The target is the chemotaxis protein CheW from Myxococcota: MTSDIGSGIRSTSTAWDDEETPRRQEQLKLAGFFVGVGLYGIDIMRIKEVIQAAPYPIRPVPHAPAIIEGVITLRGVVIPVIDLRKRFNVEADEEWVPFNKLIIVSVKGRIVGLKVDRVLGELRVGADEVRPAPSMLSKSVGGEGEEFFSGVCKVGDDVVFVVHLEGLIVTGKRSG

The starting design is a 63-residue minibinder: SEGELDRAFDAHLGDAGRRNIESVVDFIAMAMGLEDDERYRELLRQYLYRIFRAIFREMVARQ

This is the structural model for those sequences.
């Protein structure tokens, strides 16, 4: 995949076409949420459900990496929980702990929970308004390695980082 | 009795529960970069089994 291309692109970069019938070029619906002070979004079509974290004790799994806070049970199914504060290397917002949410998603055929500080709600943005995230942005958050974000957009006055779910799960073994 | 509860738990867990445990083992081992480490995977499997068992016993006890 060349990101730069020039080269054989894809080249055809203006291959976008008039598939742009108004309704067919749908808005992207994101679930907006906070991790620390940052505002993020996940395509709602990727979300199985959003639940309050408090009723579901997260049980630590010894020897798991720090980004795995533990597991919960939801309707008889055990689900591993990633602490996005630790994944993004940001401080938790302790004020919001009683309101923490688990966003349940399916990634690479696996059901996982993402623990976030709080959920803002549904955000709508034209799909063409999502800009590519610069590759250097991932490197500037420390930790390095994974591409946590697939794009960036604005909703009102807020900058929203669109999460790349598969990137959250990829190991950082290359960098360590 | 303990043995009776353990047999009930194993029946409750079933093949679906065992596959669920294995899926979580896969995920955690992959996140740790140890997806091919069978000793680590067995360690995780034992902890997850105990977690499931504890949850089941709590569920039975609240009757």
């Amino acid at each position: 995949m060349t990101s730069d291309i020039g080269s054989g692109i894809r080249s055809t970069s203006t291959a976008w076409d008039d598939e742009e019938t108004p309704r067919r070029q749908e808005q992207l619906k994101l679930a907006g949420f906070f991790v620390g002070v940052g505002l993020y979004g996940i395509d709602i079509m990727r979300i199985k459900e959003v639940i309050q974290a408090a009723p579901y004790p997260i049980r630590p799994v010894p020897h798991a990496p720090a980004i795995i806070e533990g597991v919960i049970t939801l309707r008889g199914v055990v689900i591993p929980v990633i602490d996005l504060r630790k994944r993004f290397n940001v401080e938790a917002d302790e004020e919001w702990v009683p309101f923490n949410k688990l966003i349940i998603v399916s990634v690479k055929g696996r059901i996982v929970g993402l623990k976030v500080d709080r959920v803002l709600g549904e955000l709508r943005v034209g799909a063409d308004e999502v800009r590519p995230a610069p590759s250097m942005l991932s490197k500037s958050v420390g930790g390095e390695g994974e591409e946590f974000f697939s794009g960036v957009c604005k909703v009102g006055d807020d900058v929203v980082f669109v999460v790349h779910l598969e990137g959250l799960i990829v190991t950082g073994k290359r960098s360590g | 009795s303990e043995g009776e509860l353990d047999r009930a738990f194993d029946a409750h867990l079933g093949d679906a529960g065992r596959r669920n445990i294995e899926s979580v083992v896969d995920f955690i081992a992959m996140a740790m970069g140890l997806e091919d480490d069978e000793r680590y995977r067995e360690l995780l499997r034992q902890y997850l089994y105990r977690i499931f068992r504890a949850i089941f016993r709590e569920m039975v006890a609240r009757q």

The site on CheW is largely hydrophobic. It comprises a loop running from Arg59 to Ile68, strand residues including Val71, Val78, Pro80 and Arg110, and helical Ile169. The binder meets it with helices 2 and 3. All structures and outcomes here are computed, and none is measured.

## Mutant 1

Does Asn20Met confer improved recognition of the target?

Prediction: No, recognition is expected to worsen. Asn20, in binder helix 2, rests against target Val77 and Val78 and hydrogen-bonds to the Val78 backbone. With methionine, the binder cannot be placed reliably, perhaps because that bond needs the asparagine amide.

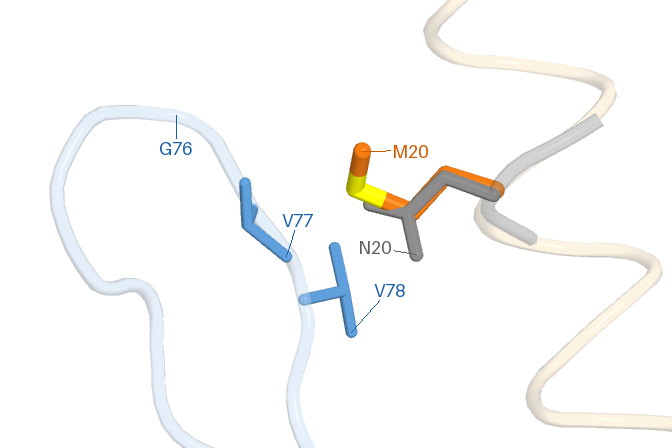
Asn20Met beside target Gly76, Val77 and Val78, with the old side chain gray, the new one orange and target residues blue. In every panel, a dashed line is a polar contact in that particular model; the text counts only contacts that most of the models share.

## Mutant 2

Could you tell me whether Tyr40Trp improves affinity?

Prediction: No, modelled affinity drops. Tyr40, in binder helix 3, hydrogen-bonds to the backbone of target His63. Tryptophan is bulkier and lacks the hydroxyl, which may be why no dependable binding arrangement emerges.

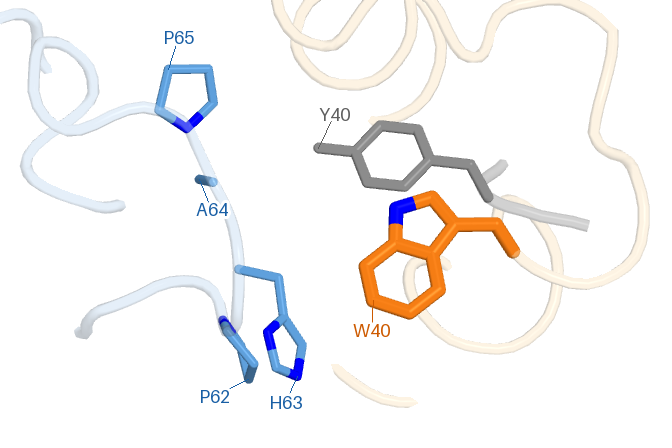
Tyr40Trp beside target Pro62, His63, Ala64 and Pro65.

## Mutant 3

Can I order Asn20Tyr + Glu58Gln without worrying about losing binding?

Prediction: No, binding is predicted to drop. The edits remove the amide that bonds to target Val78 and the helix 3 charge that pairs with target Arg59. The resulting complex is uncertain, and the blame cannot be divided between them.

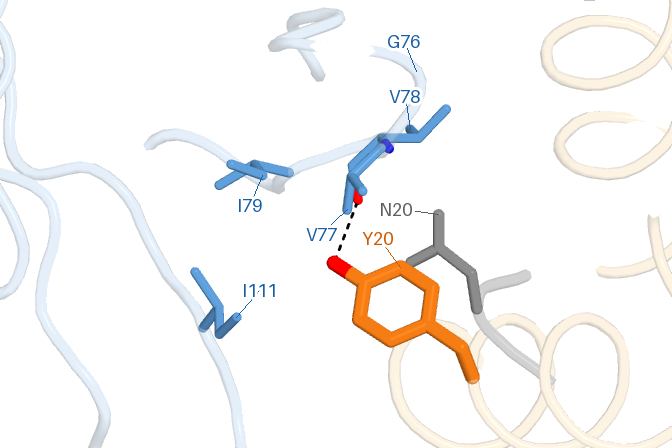
Asn20Tyr beside target Gly76, Val77 and Val78.

## Mutant 4

Does Phe27Asp improve recognition of CheW?

Prediction: No, computed recognition worsens sharply. Phe27, in binder helix 2, contacts target Ile68, Pro80, Ile82, Arg110, Val112 and Ile169. Aspartate yields no trustworthy placement, probably because burying a charge in this mostly nonpolar patch is costly.

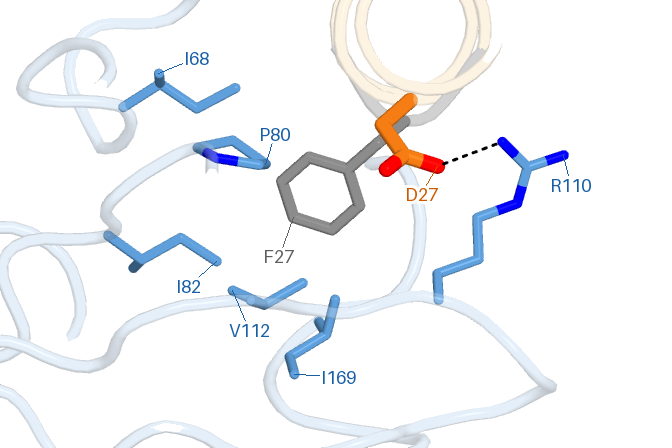
Phe27Asp among target Ile68, Pro80, Ile82, Arg110, Val112 and Ile169.

## Mutant 5

Would you tell me whether Tyr47Ala improves affinity?

Prediction: Yes, modelled affinity improves greatly, and this mutant becomes the working design. Both side chains at this helix 3 position touch target Pro62. The gains lie nearby: binder Leu44 now meets target His63, and binder Leu48 and Ile51 reach target Val61. Removing the ring plausibly lets the helix settle closer to the loop.

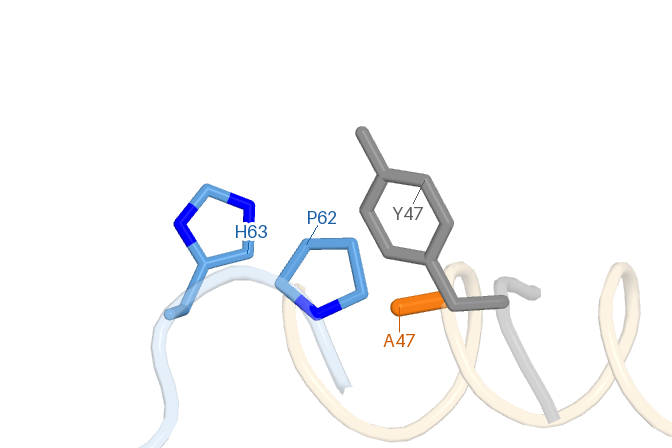
Tyr47Ala beside target Pro62 and His63.

## Mutant 6

Can I order Asn20Lys without risking binding?

Prediction: No, binding is expected to drop steeply. Lysine hydrogen-bonds to the backbone of target Gly76 instead of Val78. Binder Ala31 gains a backbone bond to target Thr171, but binder Phe27 and Met30 lose target Ile82 and Ile169, respectively. The longer side chain may shift the seating of helix 2.

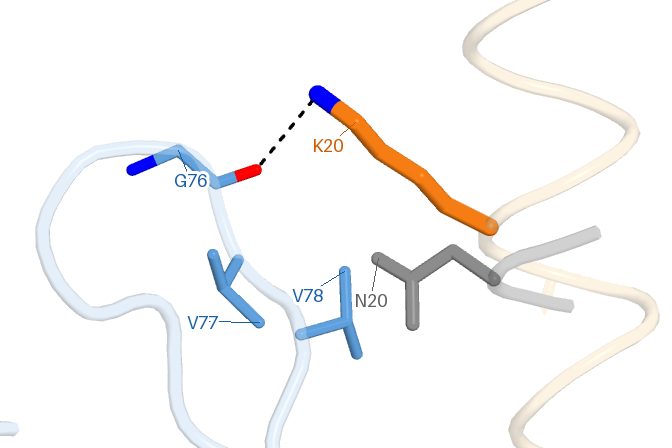
Asn20Lys beside target Gly76, Val77 and Val78.

## Mutant 7

Does Val24Ile confer improved recognition of the target?

Prediction: Yes, computed recognition improves, and the edit is kept. In the working design, this helix 2 valine touches only target Pro80, whereas isoleucine also reaches Val71 and Val78. Its extra carbon seems to fill a hydrophobic gap over the strands.

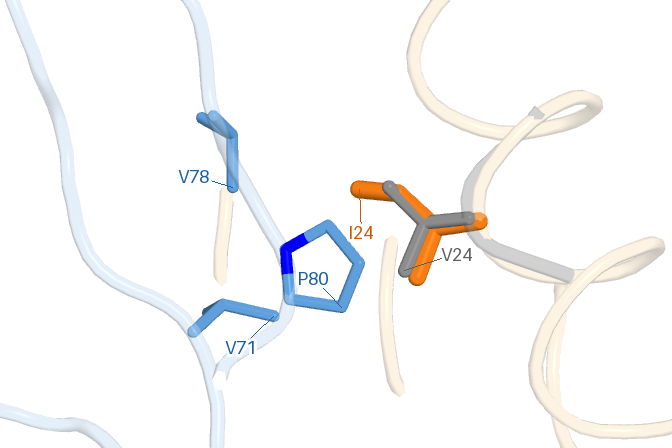
Val24Ile beside target Val71, Val78 and Pro80.

## Mutant 8

Could you tell me whether Ile55Val improves affinity?

Prediction: No, modelled affinity falls sharply, so Ile55 stays. Either residue at this helix 3 position lies against target Arg59, and the contacts do not explain the loss.

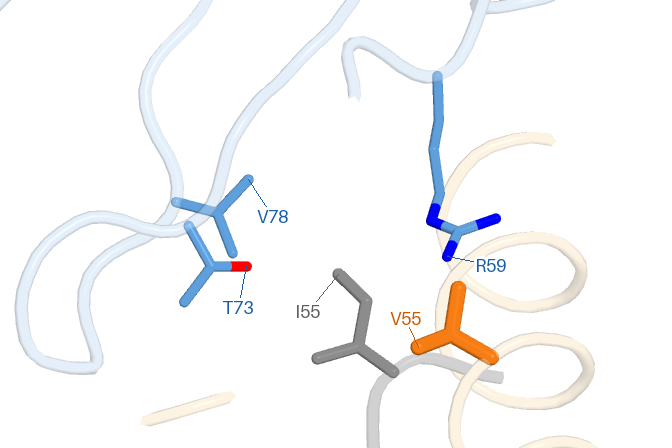
Ile55Val beside target Arg59, Thr73 and Val78.

## Mutant 9

Can I order Phe27Val + Ala31Val without worrying about losing binding?

Prediction: Yes, binding is expected to improve, and both helix 2 edits enter the working design. Binder Val27 retains target Pro80, Arg110 and Val112 but gives up Ile68, Ile82 and Ile169. Binder Val31 nestles against target Ile67 and Ile169, and its backbone bonds to Ile169 where alanine's bonded to Thr171. Binder Met30 also gains target Arg110, while binder Ile51 loses target Arg59. Added bulk at one position may complement reduced bulk a turn away, but neither edit is tested alone.

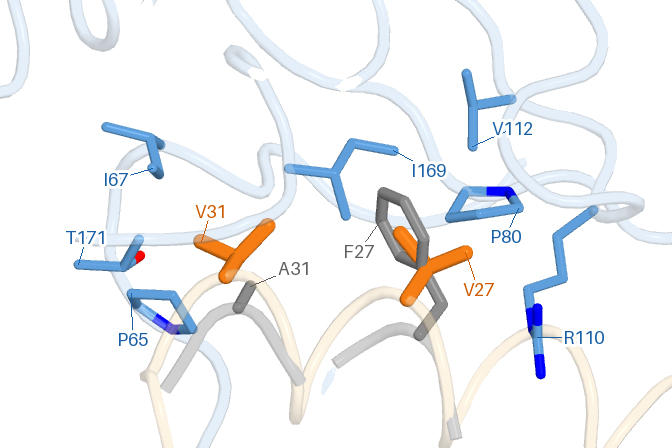
Phe27Val + Ala31Val among target Ile67, Pro80, Arg110, Val112, Ile169 and Thr171.

## Mutant 10

Does Glu35Ala improve recognition of CheW?

Prediction: No; computed recognition is essentially unaffected, and the edit is left out. Neither residue in this binder loop holds a lasting contact with the target, which probably explains the tolerance. Binder Val31 picks up target Ile68 without evident benefit.

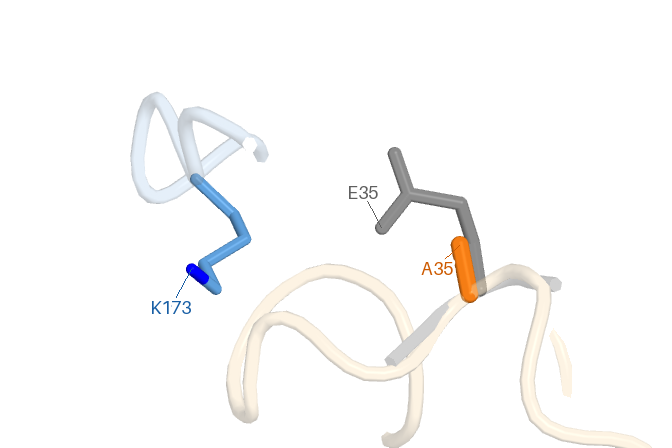
Glu35Ala shown with target Lys173.

## Mutant 11

Would you tell me whether Val31Ile improves affinity?

Prediction: No, modelled affinity is about steady, so Val31 stays. Isoleucine preserves valine's contacts and adds target Ile68 and Ile82, but binder Ile28 loses target Val61. These changes may cancel out.

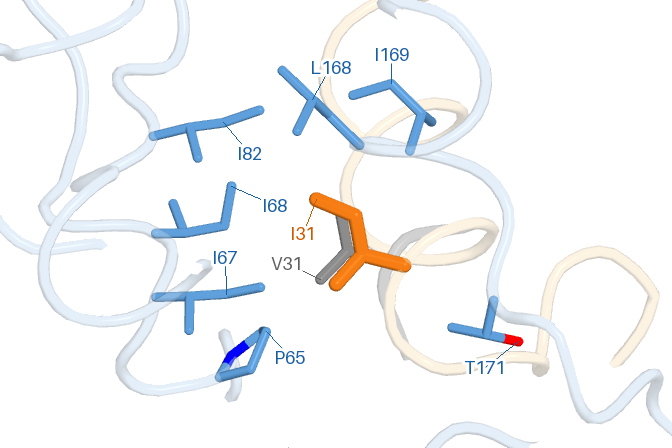
Val31Ile among target Ile67, Ile68, Ile82 and Ile169.

## Mutant 12

Can I order Ile24Val + Glu58His without risking binding?

Prediction: No, binding is predicted to drop, and neither edit is kept. Binder Val24 falls short of target Val71, and histidine forfeits the salt bridge to target Arg59, although binder Val31 gains target Ile68. Mutant 7 suggests that returning to valine contributes to the loss; the share due to histidine is unknown.

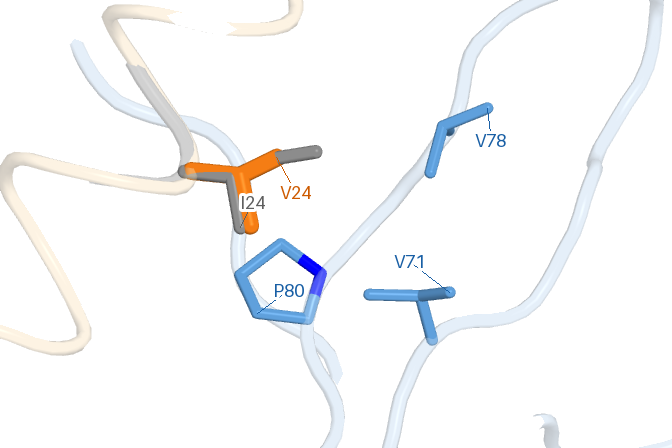
Ile24Val beside target Val71, Val78 and Pro80.

## Mutant 13

Does Ile28Met confer improved recognition of the target?

Prediction: No; computed recognition hardly changes, and Ile28 remains. This helix 2 isoleucine sits against target Val61, Ala64 and Ile68. Methionine keeps those partners, and both it and binder Val31 reach target Pro65. The loop appears to accept either hydrophobic shape.

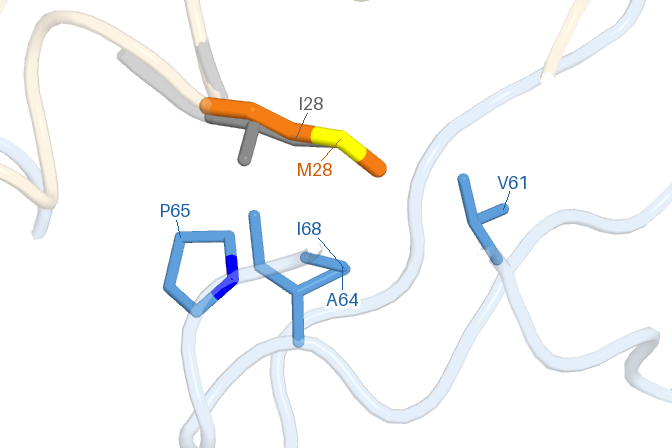
Ile28Met among target Val61, Ala64, Pro65 and Ile68.

## Mutant 14

Could you tell me whether Met32Ala improves affinity?

Prediction: No, modelled affinity is roughly level, and the working design is unchanged. Alanine in helix 2 still touches target Pro65, as methionine does, and binder Val31 adds target Ile68. The long side chain seems dispensable.

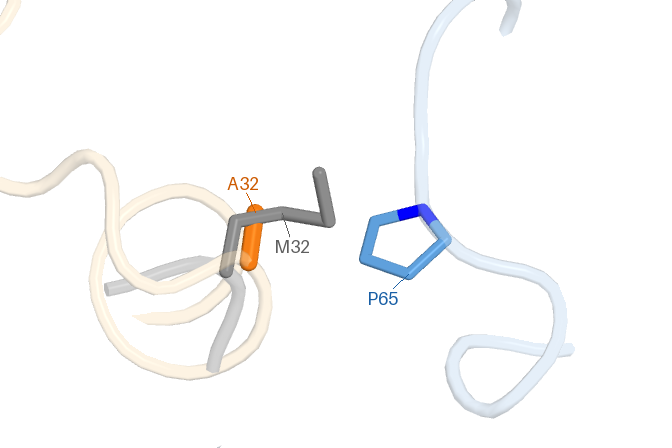
Met32Ala beside target Pro65.

## Mutant 15

Can I order Asn20Leu + Met30Leu without worrying about losing binding?

Prediction: No, binding is expected to drop steeply, so the pair is set aside. Binder Leu20 touches target Val78, but its side chain cannot hydrogen-bond. Further along helix 2, Leu30 keeps target Ile169 and gains a backbone bond to Thr171, yet loses Lys108 and Arg110. Binder Ile24 loses target Val71 as binder Val31 gains target Ile68. The missing amide is a plausible cause, given the other Asn20 edits, though Leu30 may contribute.

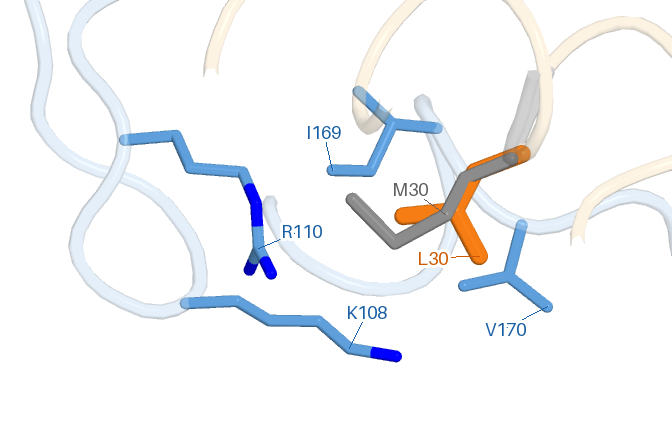
Met30Leu among target Lys108, Arg110, Ile169 and Val170.

## Mutant 16

Does Ile51Tyr improve recognition of CheW?

Prediction: No, computed recognition worsens, and Ile51 stays. This helix 3 isoleucine contacts target Val61; tyrosine instead meets target Arg59, Val71 and Val78 and hydrogen-bonds to Thr73. Meanwhile, binder Ile24 loses target Val71, and binder Ile55 and Glu58 both lose target Arg59. The ring seems to win its contacts by displacing more useful ones.

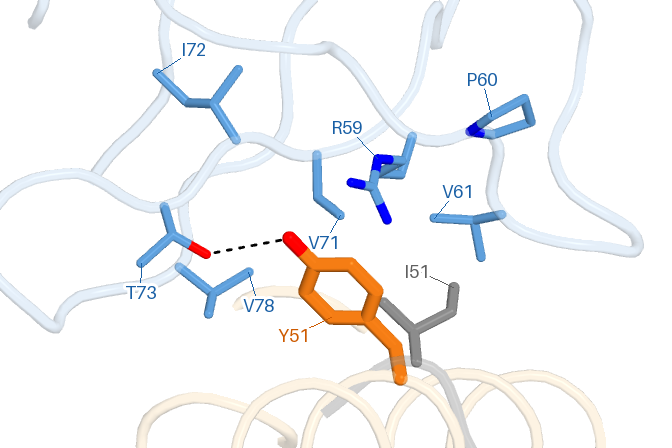
Ile51Tyr among target Arg59, Val61, Val71, Thr73 and Val78.

## The resulting design

The best design overall, predicted to bind far better than the start, is mutant 9, carrying Val24Ile + Phe27Val + Ala31Val + Tyr47Ala: SEGELDRAFDAHLGDAGRRNIESIVDVIAMVMGLEDDERYRELLRQALYRIFRAIFREMVARQ

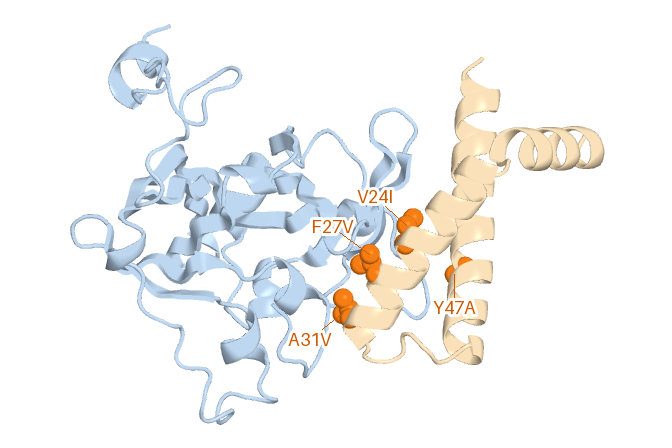
The whole complex, with the target pale blue, the binder pale orange and the side chains that differ from the start as orange spheres.

## What CheW wants from a binder

On binder helix 2, the predictions favor a face of medium-sized hydrophobic side chains: Ile24 over target Val71, Val78 and Pro80, and Val27 paired with valine or isoleucine at 31, which meets target Ile67 and Ile169. Binder position 28 takes isoleucine or methionine, and Met30 spans target Lys108, Arg110 and Ile169. On helix 3, they favor a small residue, alanine, at 47 against target Pro62, with isoleucines at 51 and 55.

The favored polar contacts run from binder Asn20 and Tyr40 to the backbones of target Val78 and His63. Binder Glu58 and Asp26 form salt bridges with target Arg59 and Arg110, though neither bridge is tested in isolation. Binder positions 32 and 35 tolerate alanine.

The predictions argue against replacing binder Asn20, placing aspartate at 27, using tryptophan at 40 or tyrosine at 47 or 51, and shortening Ile55 to valine.